# Designing a nanobody against ribosomal RNA small subunit methyltransferase G

The target is ribosomal RNA small subunit methyltransferase G from Actinomycetota.

Target sequence: MDGDRPRTLLDGSIAALSALLRELFLPPNLLSMLLAHAAAVAIDADRLGLVSERTIDAVVSRHTADSLLFALVKRPLPEDAWVDVGSGAGFPGLVLACCFPDARFTLVEPQKRRAGFLELQLHQLGLKNTEVLAARAVELEPVFDVATARALAEPLLALEALKSLVKPEGSVLLAVGDRAIAPPDATDLDVARAGVDSPGRIFMIAEARGGA

Starting nanobody, numbered sequentially along the chain: EVQLQASGGGLVQAGGSLRLSCAASGRTFKRRVMAWFRQAPGKEREFVTAIGGVGGSTSYTDSVKGRFTISRDNAKNTVYLEMNSLKPEDTAVYYCATIEFGSDFEEDENGATFYWGQGTQVTVSS

Co-folded model of the target and the binder:
């Protein structure tokens, strides 16, 4: 492959990821880990039905960078237990696990082939803070500090469902489309992304108790 | 696959009461969040109330707080909406709903599927 000119799009995606890592005060050497995951997703996308993107730059733009926005909204703390439901190819949960090795992550994906892909990624990336559950979210106990998901439709119902996964003092974090309206016990955050392919992402964050 | 059947709607005078029911299928009912939404003529469907699975926490939209009560009977796989002090603005088709997290091959859906019951009409006359 004579790869000079196609790399221009990838170089832009790398620059955007590097800027996000700097904004999060994270080491720039995490970039290789994130790109390795994005490459694995792009390679297996059709065979496993992971995402529609077929190139590393497209996966980075649509999914990897988007996943880091979760940490801008709520930063994983040391010893936090995070659960990512409907994790798919590992977005946002695997990306966050790479970046925050002192927190613990559980990736929940009911399709066994996709869960198997995630388990291979944990092994290949050397992640020791993460586990994969080939399970449905309704089978889980409310033992987590933070629950995450991405949901375009019916964000209020999705938010309420996430509350059932967290401790009474826990938090839920939901990425939605750009037109969602938060309920009174949630906060909307519009996180604009310079250099990523979208004007921003609205997040809803709420506490399970609704404010102690 | 979840199937939901809402019932109990009808015509009632303002100030009156109704109780809606939603029967759900499935072995995991007691862990599922269950919700009621409503859609008035010419308006978008809106969230009304939800009840969590574990712990049974509830949430309500502001316009129904103090008047509506959601509850569940896990032995019967049924969620209820008790509606008191009904107002003409409560007139709508009411839907019960739930959510399943997990990846389908739906490339832009972010791993959530929503299940909706058939609606039941509530009409509040002045």
């Amino acid at each position: 492959m004579d790869g000079d000119r196609p790399r221009t799009l990838l170089d832009g995606s790398i620059a955007a990821l590097s800027a996000l890592l700097r904004e999060l005060f994270l080491p720039p050497n995490l970039l290789s880990m994130l790109l390795a995951h994005a490459a694995a997703v792009a390679i297996d996308a059709d065979r496993l039905g992971l995402v529609s993107e077929r190139t590393i730059d497209a996966v980075v733009s649509r999914h990897t960078a988007d996943s880091l926005l979760f940490a801008l909204v709520k930063r994983p703390l040391p010893e936090d237990a995070w659960v990512d439901v409907g994790s798919g190819a590992g977005f946002p949960g695997l990306v966050l696990a790479c970046c925050f090795p002192d927190a613990r992550f559980t990736l929940v994906e009911p399709q066994k082939r996709r869960a198997g892909f995630l388990e291979l990624q944990l092994h290949q990336l050397g992640l020791k803070n993460t586990e994969v559950l080939a399970a449905r979210a309704v089978e889980l106990e409310p033992v987590f500090d933070v629950a995450t998901a991405r949901a375009l439709a019916e964000p209020l119902l999705a938010l309420e469902a996430l509350k059932s996964l967290v401790k009474p003092e826990g938090s839920v974090l939901l990425a939605v489309g750009d037109r969602a309206i938060a309920p009174p016990d949630a906060t909307d955050l519009d996180v604009a992304r310079a250099g990523v392919d979208s004007p921003g992402r609205i997040f809803m964050i709420a506490e399970a108790r609704g404010g102690a | 696959e979840v199937q939901l059947q809402a019932s109990g709607g009808g015509l009632v005078q303002a100030g009156g009461s109704l109780r809606l029911s939603c029967a759900a299928s499935g072995r995991t009912f007691k862990r599922r969040v269950m919700a009621w939404f409503r859609q008035a003529p010419g308006k978008e469907r809106e969230f009304v109330t939800a009840i969590g699975g574990v712990g049974g926490s509830t949430s309500y939209t502001d316009s129904v707080k103090g008047r509506f009560t959601i509850s569940r009977d896990n032995a019967k796989n049924t969620v209820y909406l008790e509606m008191n002090s009904l107002k003409p603005e409560d007139t709508a088709v009411y839907y019960c709903a739930t959510i399943e997290f997990g990846s389908d091959f739906e490339e832009d859906e972010n791993g959530a599927t929503f299940y909706w019951g058939q609606g039941t009409q509530v009409t509040v006359s002045s």

All structures and changes in binding described here are computed predictions, not measurements.

## Round 1

Problem: What verdict would you give Phe114Lys, in CDR3, for binding the target?

Solution: Unfavourable; predicted binding goes down. The binder's Phe114 packs against target Ala153, Glu154 and Leu157. Lysine keeps only Glu154, forming a salt bridge with it. The binder shifts, its Ser103 losing a backbone hydrogen bond to target Arg114 and its Asp108 a salt bridge to target Arg62. The new charge pair apparently cannot replace the ring's nonpolar packing.

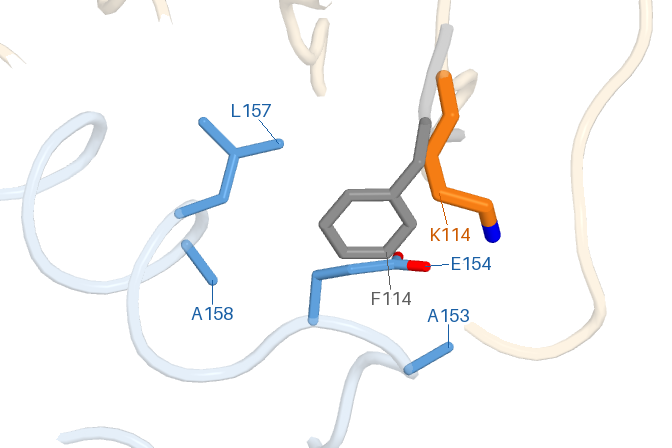
Phe114Lys beside Ala153, Glu154 and Leu157, with the old side chain gray, the new one orange and target residues blue. In every panel, a dashed line is a polar contact in that particular model; some don't hold up in repeat predictions, and the text doesn't count them.

## Round 2

Problem: After Glu107Arg, in CDR3, does the binder attach better than before?

Solution: No, it is predicted to attach less well. Glutamate only grazes target Ser52, and arginine finds no lasting partner. The binder moves, and its Asp108 parts from target Arg62. Reversing the charge may unsettle the loop, though local contacts explain little.

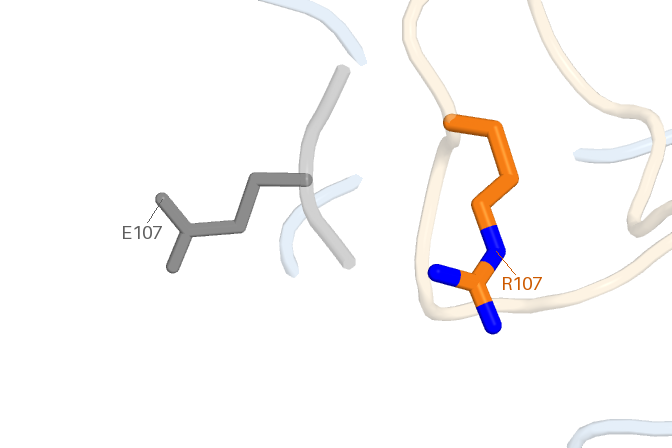
Glu107Arg, with the old binder overlaid on the new pose and no target residue near enough to draw.

## Round 3

Problem: Does Phe101Ala, in CDR3, strengthen the binder's hold?

Solution: No, predicted binding gets far weaker. Phenylalanine sits among target Val85, Ala137, Ala149, Ala158, Ala161 and Leu162, a hydrophobic pocket. With alanine, the binder cannot be placed reliably, probably because a methyl group leaves this pocket largely empty.

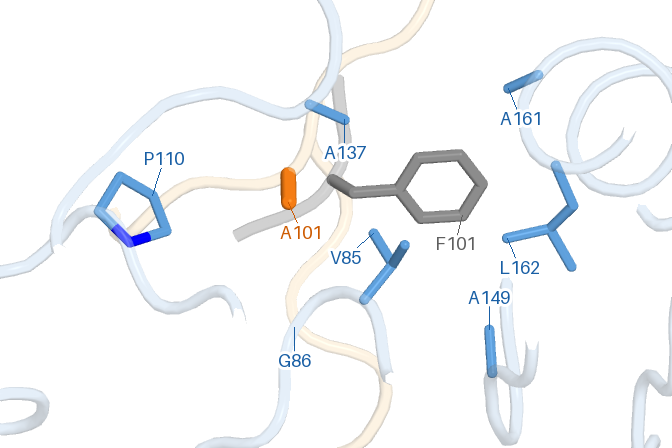
Phe101Ala among target residues including Val85, Ala149, Ala161 and Leu162.

## Round 4

Problem: Is binding with Ile99Val, in CDR3, stronger or weaker?

Solution: Neither; it is predicted to be about equal. Isoleucine packs against target Leu157 and Ala158, while the shorter valine keeps Leu157 alone. Binder Glu107 gains a salt bridge to target Arg114 as the Asp108 bridge goes. The extra carbon seems dispensable, and the starting nanobody remains the best design so far.

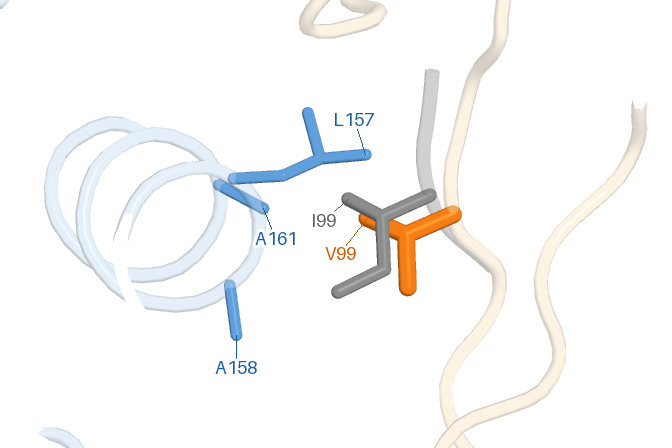
Ile99Val beside target Leu157, Ala158 and Ala161.

## Round 5

Problem: What does Asp108Trp, in CDR3, do to affinity for the target?

Solution: It lowers the predicted affinity. Aspartate forms a salt bridge with target Arg62, whereas tryptophan merely brushes target Ser52. Binder Ser59 gains packing against target Glu160, but a bulky, neutral ring seems a poor substitute for the charge pair.

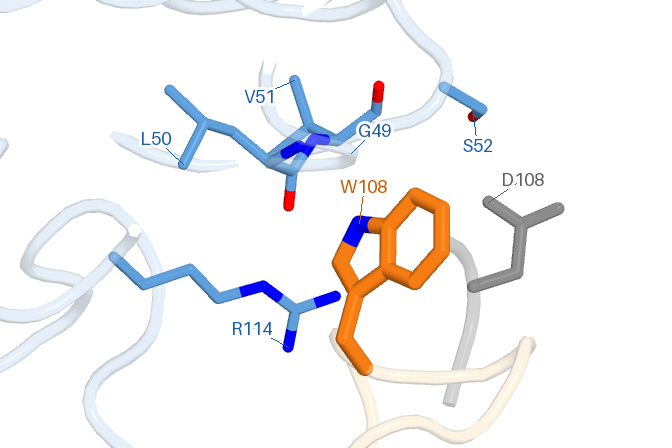
Asp108Trp near target Ser52 and Arg114, with the old binder overlaid on the new pose.

## Round 6

Problem: How would you judge Ser59His, in CDR2, for binding?

Solution: Neutral; predicted binding is flat. Histidine preserves serine's hydrogen bond to target Glu160 and adds packing against target Leu156. However, the binder repositions, losing the Asp108 bridge and the hydrogen bond from its Arg31 to the backbone of target Leu140. Gains and losses may cancel, and the change is not kept.

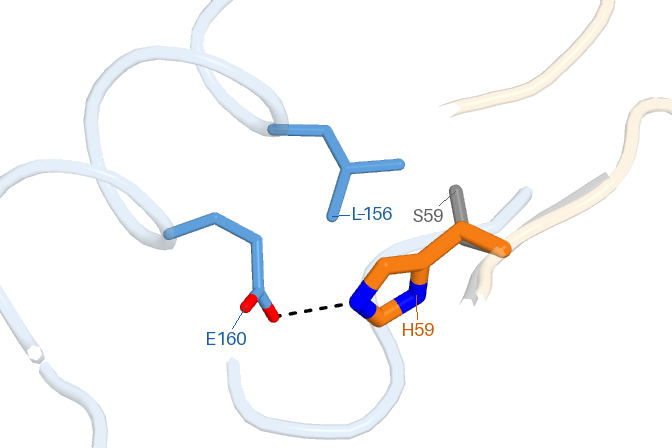
Ser59His beside target Leu156 and Glu160, with the old binder overlaid on the new pose.

## Round 7

Problem: Does the binder attach better after Glu100Gly, in CDR3?

Solution: No, it is predicted to attach far less well. Glutamate lies against target Arg136 and forms a salt bridge with it. The glycine variant has no dependable modelled position. Besides removing the charge, glycine may loosen the backbone that presents the neighbouring Phe101.

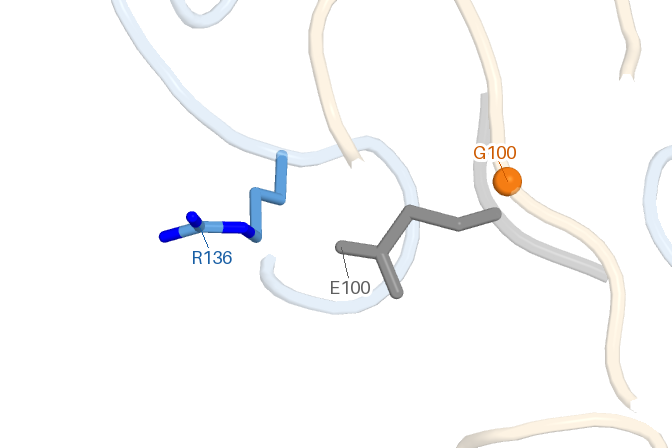
Glu100Gly beside target Arg136.

## Round 8

Problem: Does Asp104Trp, in CDR3, strengthen the hold on the target?

Solution: No, modelled binding gets weaker. Aspartate skims target Gln111 and Arg114, and tryptophan only skims Arg114. The binder shifts, gaining packing between its Ser59 and target Glu160 but losing the Asp108 bridge. An acid plausibly suits the nearby arginine better than a large ring with little to rest on.

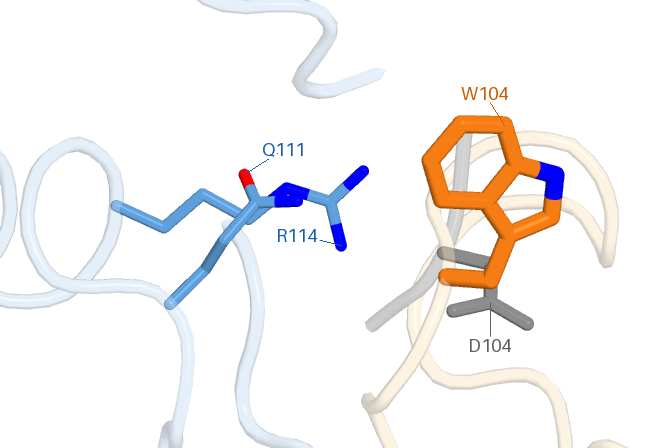
Asp104Trp near target Gln111 and Arg114.

## Round 9

Problem: Stronger or weaker: which describes binding with Phe101Tyr?

Solution: Weaker, by prediction. Phenylalanine fits the pocket around target Val85, Ala149 and Leu162, but with tyrosine the binder's placement becomes uncertain. The added hydroxyl may be too bulky or too polar for this space, so an aromatic ring alone appears insufficient.

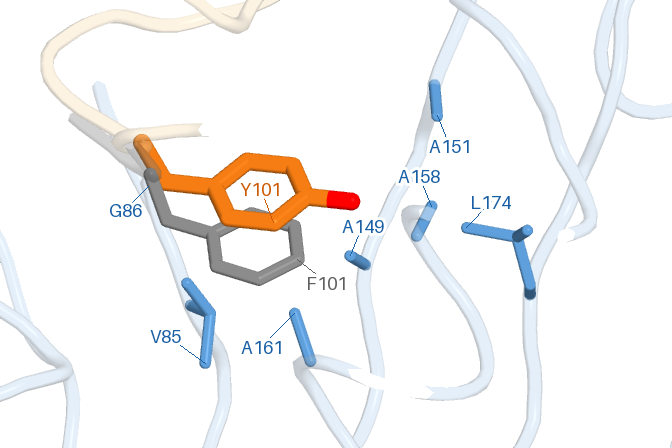
Phe101Tyr among target residues including Val85, Ala149, Ala158 and Leu174.

## Round 10

Problem: What does Gly55Arg, in CDR2, do to affinity?

Solution: It raises the predicted affinity. Glycine makes no lasting contact, whereas arginine hydrogen-bonds to the backbone of target Lys163 and Val166 and packs against target Pro168. Backbone carbonyls near a helix end are good partners for arginine, which likely explains the gain. Binder Val54 also settles against target Ser164, although the Asp108 bridge and Glu100's packing on target Arg136 are lost. This becomes the best design so far.

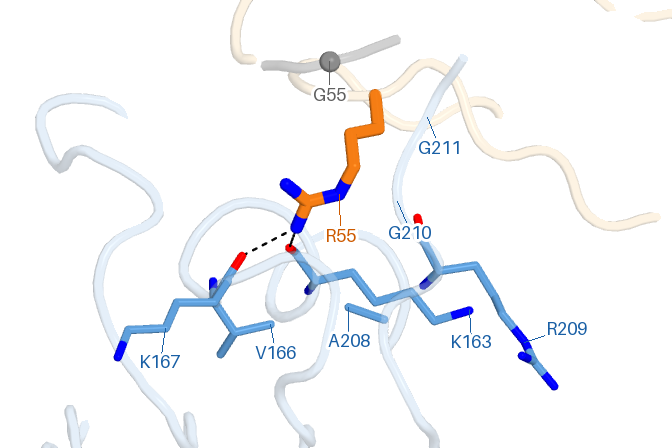
Gly55Arg beside target Lys163, Val166 and Lys167.

## Round 11

Problem: What is your verdict on adding Glu106Gly, in CDR3, to the Gly55Arg design?

Solution: Favourable; predicted binding goes up. Glutamate only brushes target Gly49 and Arg114, and glycine has no stable contact, so contacts do not explain the gain. Shedding a little-used charge or freeing the loop might help. Gly55Arg/Glu106Gly is now the best design so far.

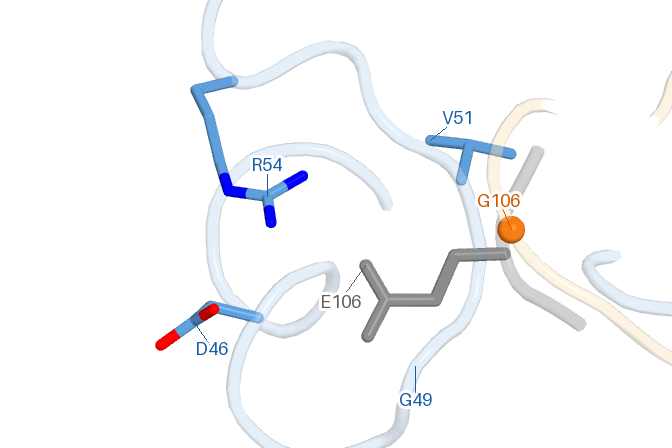
Glu106Gly near target Asp46, Gly49, Val51 and Arg54.

## Round 12

Problem: After Arg31Ile, in CDR1, does the binder attach better?

Solution: No, it is expected to attach far less well. Arginine packs against target Val138, hydrogen-bonds to the Leu140 backbone and forms a salt bridge with Glu141. With isoleucine, no trustworthy arrangement of the complex emerges. Its nonpolar side chain can supply neither polar interaction, which probably accounts for the loss.

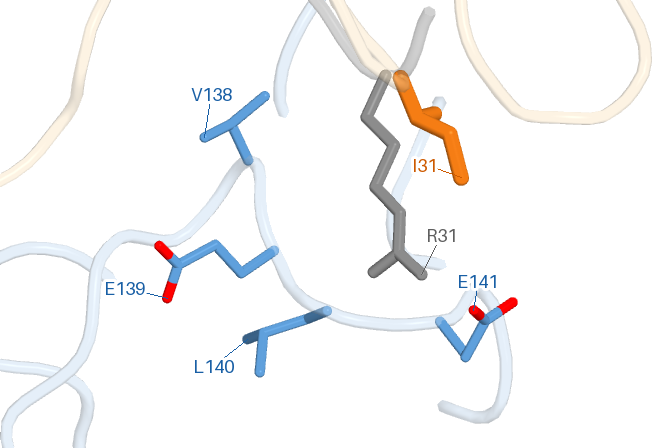
Arg31Ile beside target Val138, Glu139, Leu140 and Glu141.

## Round 13

Problem: Does Val33Ala, in CDR1, strengthen the binder's hold?

Solution: Yes, it strengthens predicted binding. Valine packs against target Leu157, Glu160 and Ala161, and alanine keeps the latter two. Binder Arg32 gains packing on target Val138, while binder Asp108 nears the similarly charged target Glu53. The binder's Arg31, Phe37 and Phe101 lose contacts with target Leu140, Leu157 and Ala137, respectively. These contacts do not readily explain the gain, though a smaller residue may seat more easily against the helix. Gly55Arg/Glu106Gly/Val33Ala becomes the best design so far.

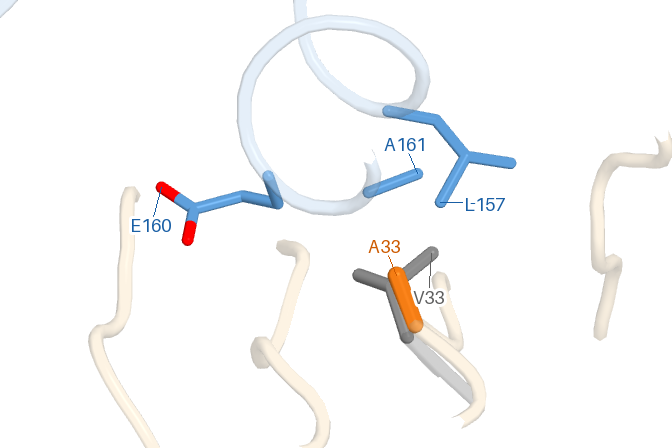
Val33Ala beside target Leu157, Glu160 and Ala161.

## Round 14

Problem: Is binding with Arg31Trp stronger or weaker?

Solution: The prediction is weaker. Arginine now hydrogen-bonds to the backbone of target Glu139, still contacting Val138 and Glu141. Tryptophan retains only the Val138 packing. Among other rearrangements, binder Arg32 leaves target Val138 and binder Glu109 leaves target Leu152. As with isoleucine, nonpolar bulk seems unable to replace arginine's charge and hydrogen bonding.

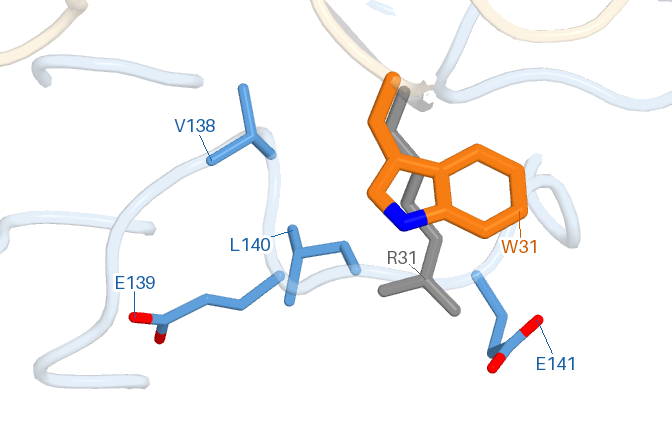
Arg31Trp beside target Val138, Glu139, Leu140 and Glu141.

## Round 15

Problem: What does Phe105Tyr, in CDR3, do to affinity?

Solution: Nothing meaningful; predicted affinity holds steady. Phenylalanine lightly touches target Gly49, Val51 and Arg114, while tyrosine packs against target Leu50. Binder Asp108 also moves away from target Glu53. This loosely engaged position seems to have room for a hydroxyl, but the change is not kept.

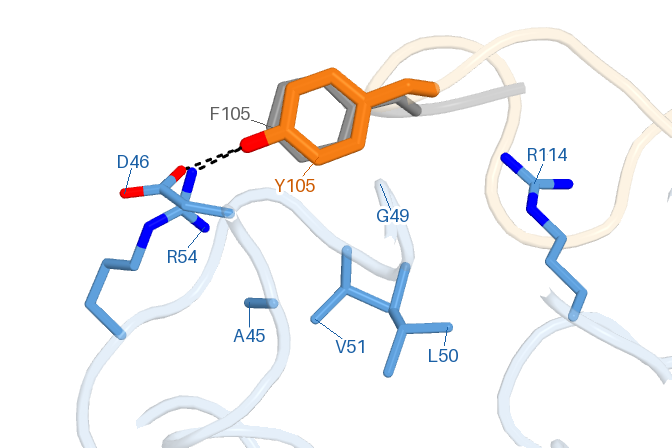
Phe105Tyr near target residues including Gly49, Leu50, Val51 and Arg114.

## Round 16

Problem: What verdict would you give Phe101Gly?

Solution: Strongly unfavourable; predicted binding falls sharply. Phenylalanine packs against target Val85, Ala149, Ala158, Ala161 and Leu162, whereas glycine scarcely reaches Val85 and Ala137. The binder shifts and picks up contacts with target Glu154, Leu156 and Ser164, but its Arg31 leaves target Val138, its Ala50 leaves target Glu160, and its Ser103 leaves target Arg114. As with alanine, emptying the pocket appears to remove an anchor.

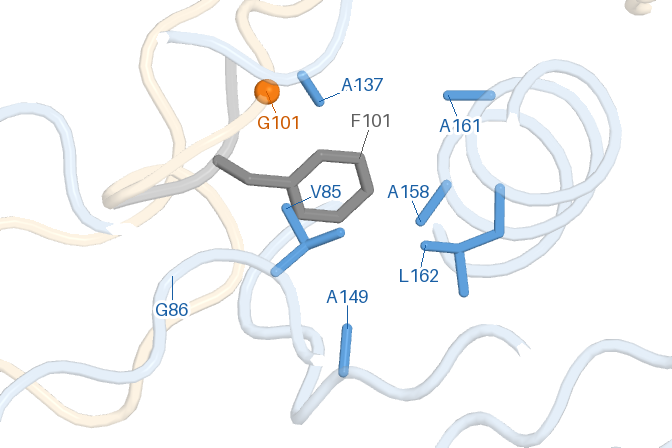
Phe101Gly among target residues including Val85, Ala137, Ala149 and Leu162.

## What this target wants

The best design overall is Val33Ala/Gly55Arg/Glu106Gly. It is predicted to bind far better than the starting nanobody, with a confidently modelled interface.

Final sequence: EVQLQASGGGLVQAGGSLRLSCAASGRTFKRRAMAWFRQAPGKEREFVTAIGGVRGSTSYTDSVKGRFTISRDNAKNTVYLEMNSLKPEDTAVYYCATIEFGSDFGEDENGATFYWGQGTQVTVSS

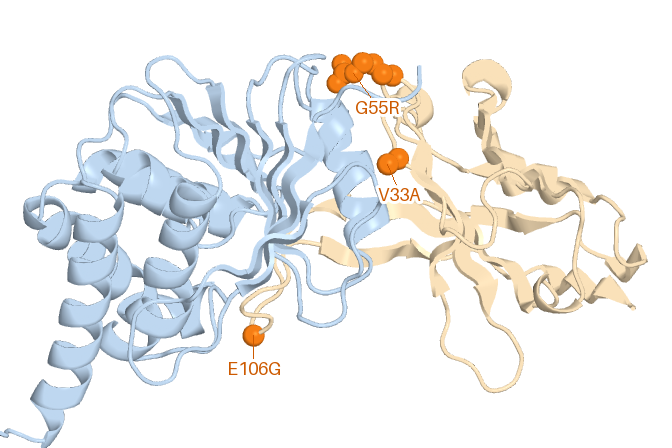
The final complex, with the target pale blue, the binder pale orange and the side chains that differ from the start as orange spheres.

The predictions favour a hydrophobic centre: binder Phe101 in the pocket around target Val85, Ala149 and Leu162, and binder Phe114 against target Ala153, Glu154 and Leu157. Nearby, binder position 33 does better with alanine than valine, while position 99 accepts isoleucine or valine.

Around this centre, they favour long, charged side chains with definite partners: binder Arg31 with target Glu141, binder Glu100 with target Arg136, and binder Arg55 with the target backbone at Lys163 and Val166. Binder Asp108 pairs with target Arg62 in the final model, although that bridge comes and goes and is lost even in one improving round. Glycine is preferred to glutamate at binder position 106, for reasons the contacts leave open.

In the binder, the predictions argue against shrinking Phe101 or giving it a hydroxyl, placing lysine at 114, making Arg31 nonpolar, and trading the acids at 100, 104, 107 and 108 for glycine, tryptophan, arginine and tryptophan, respectively.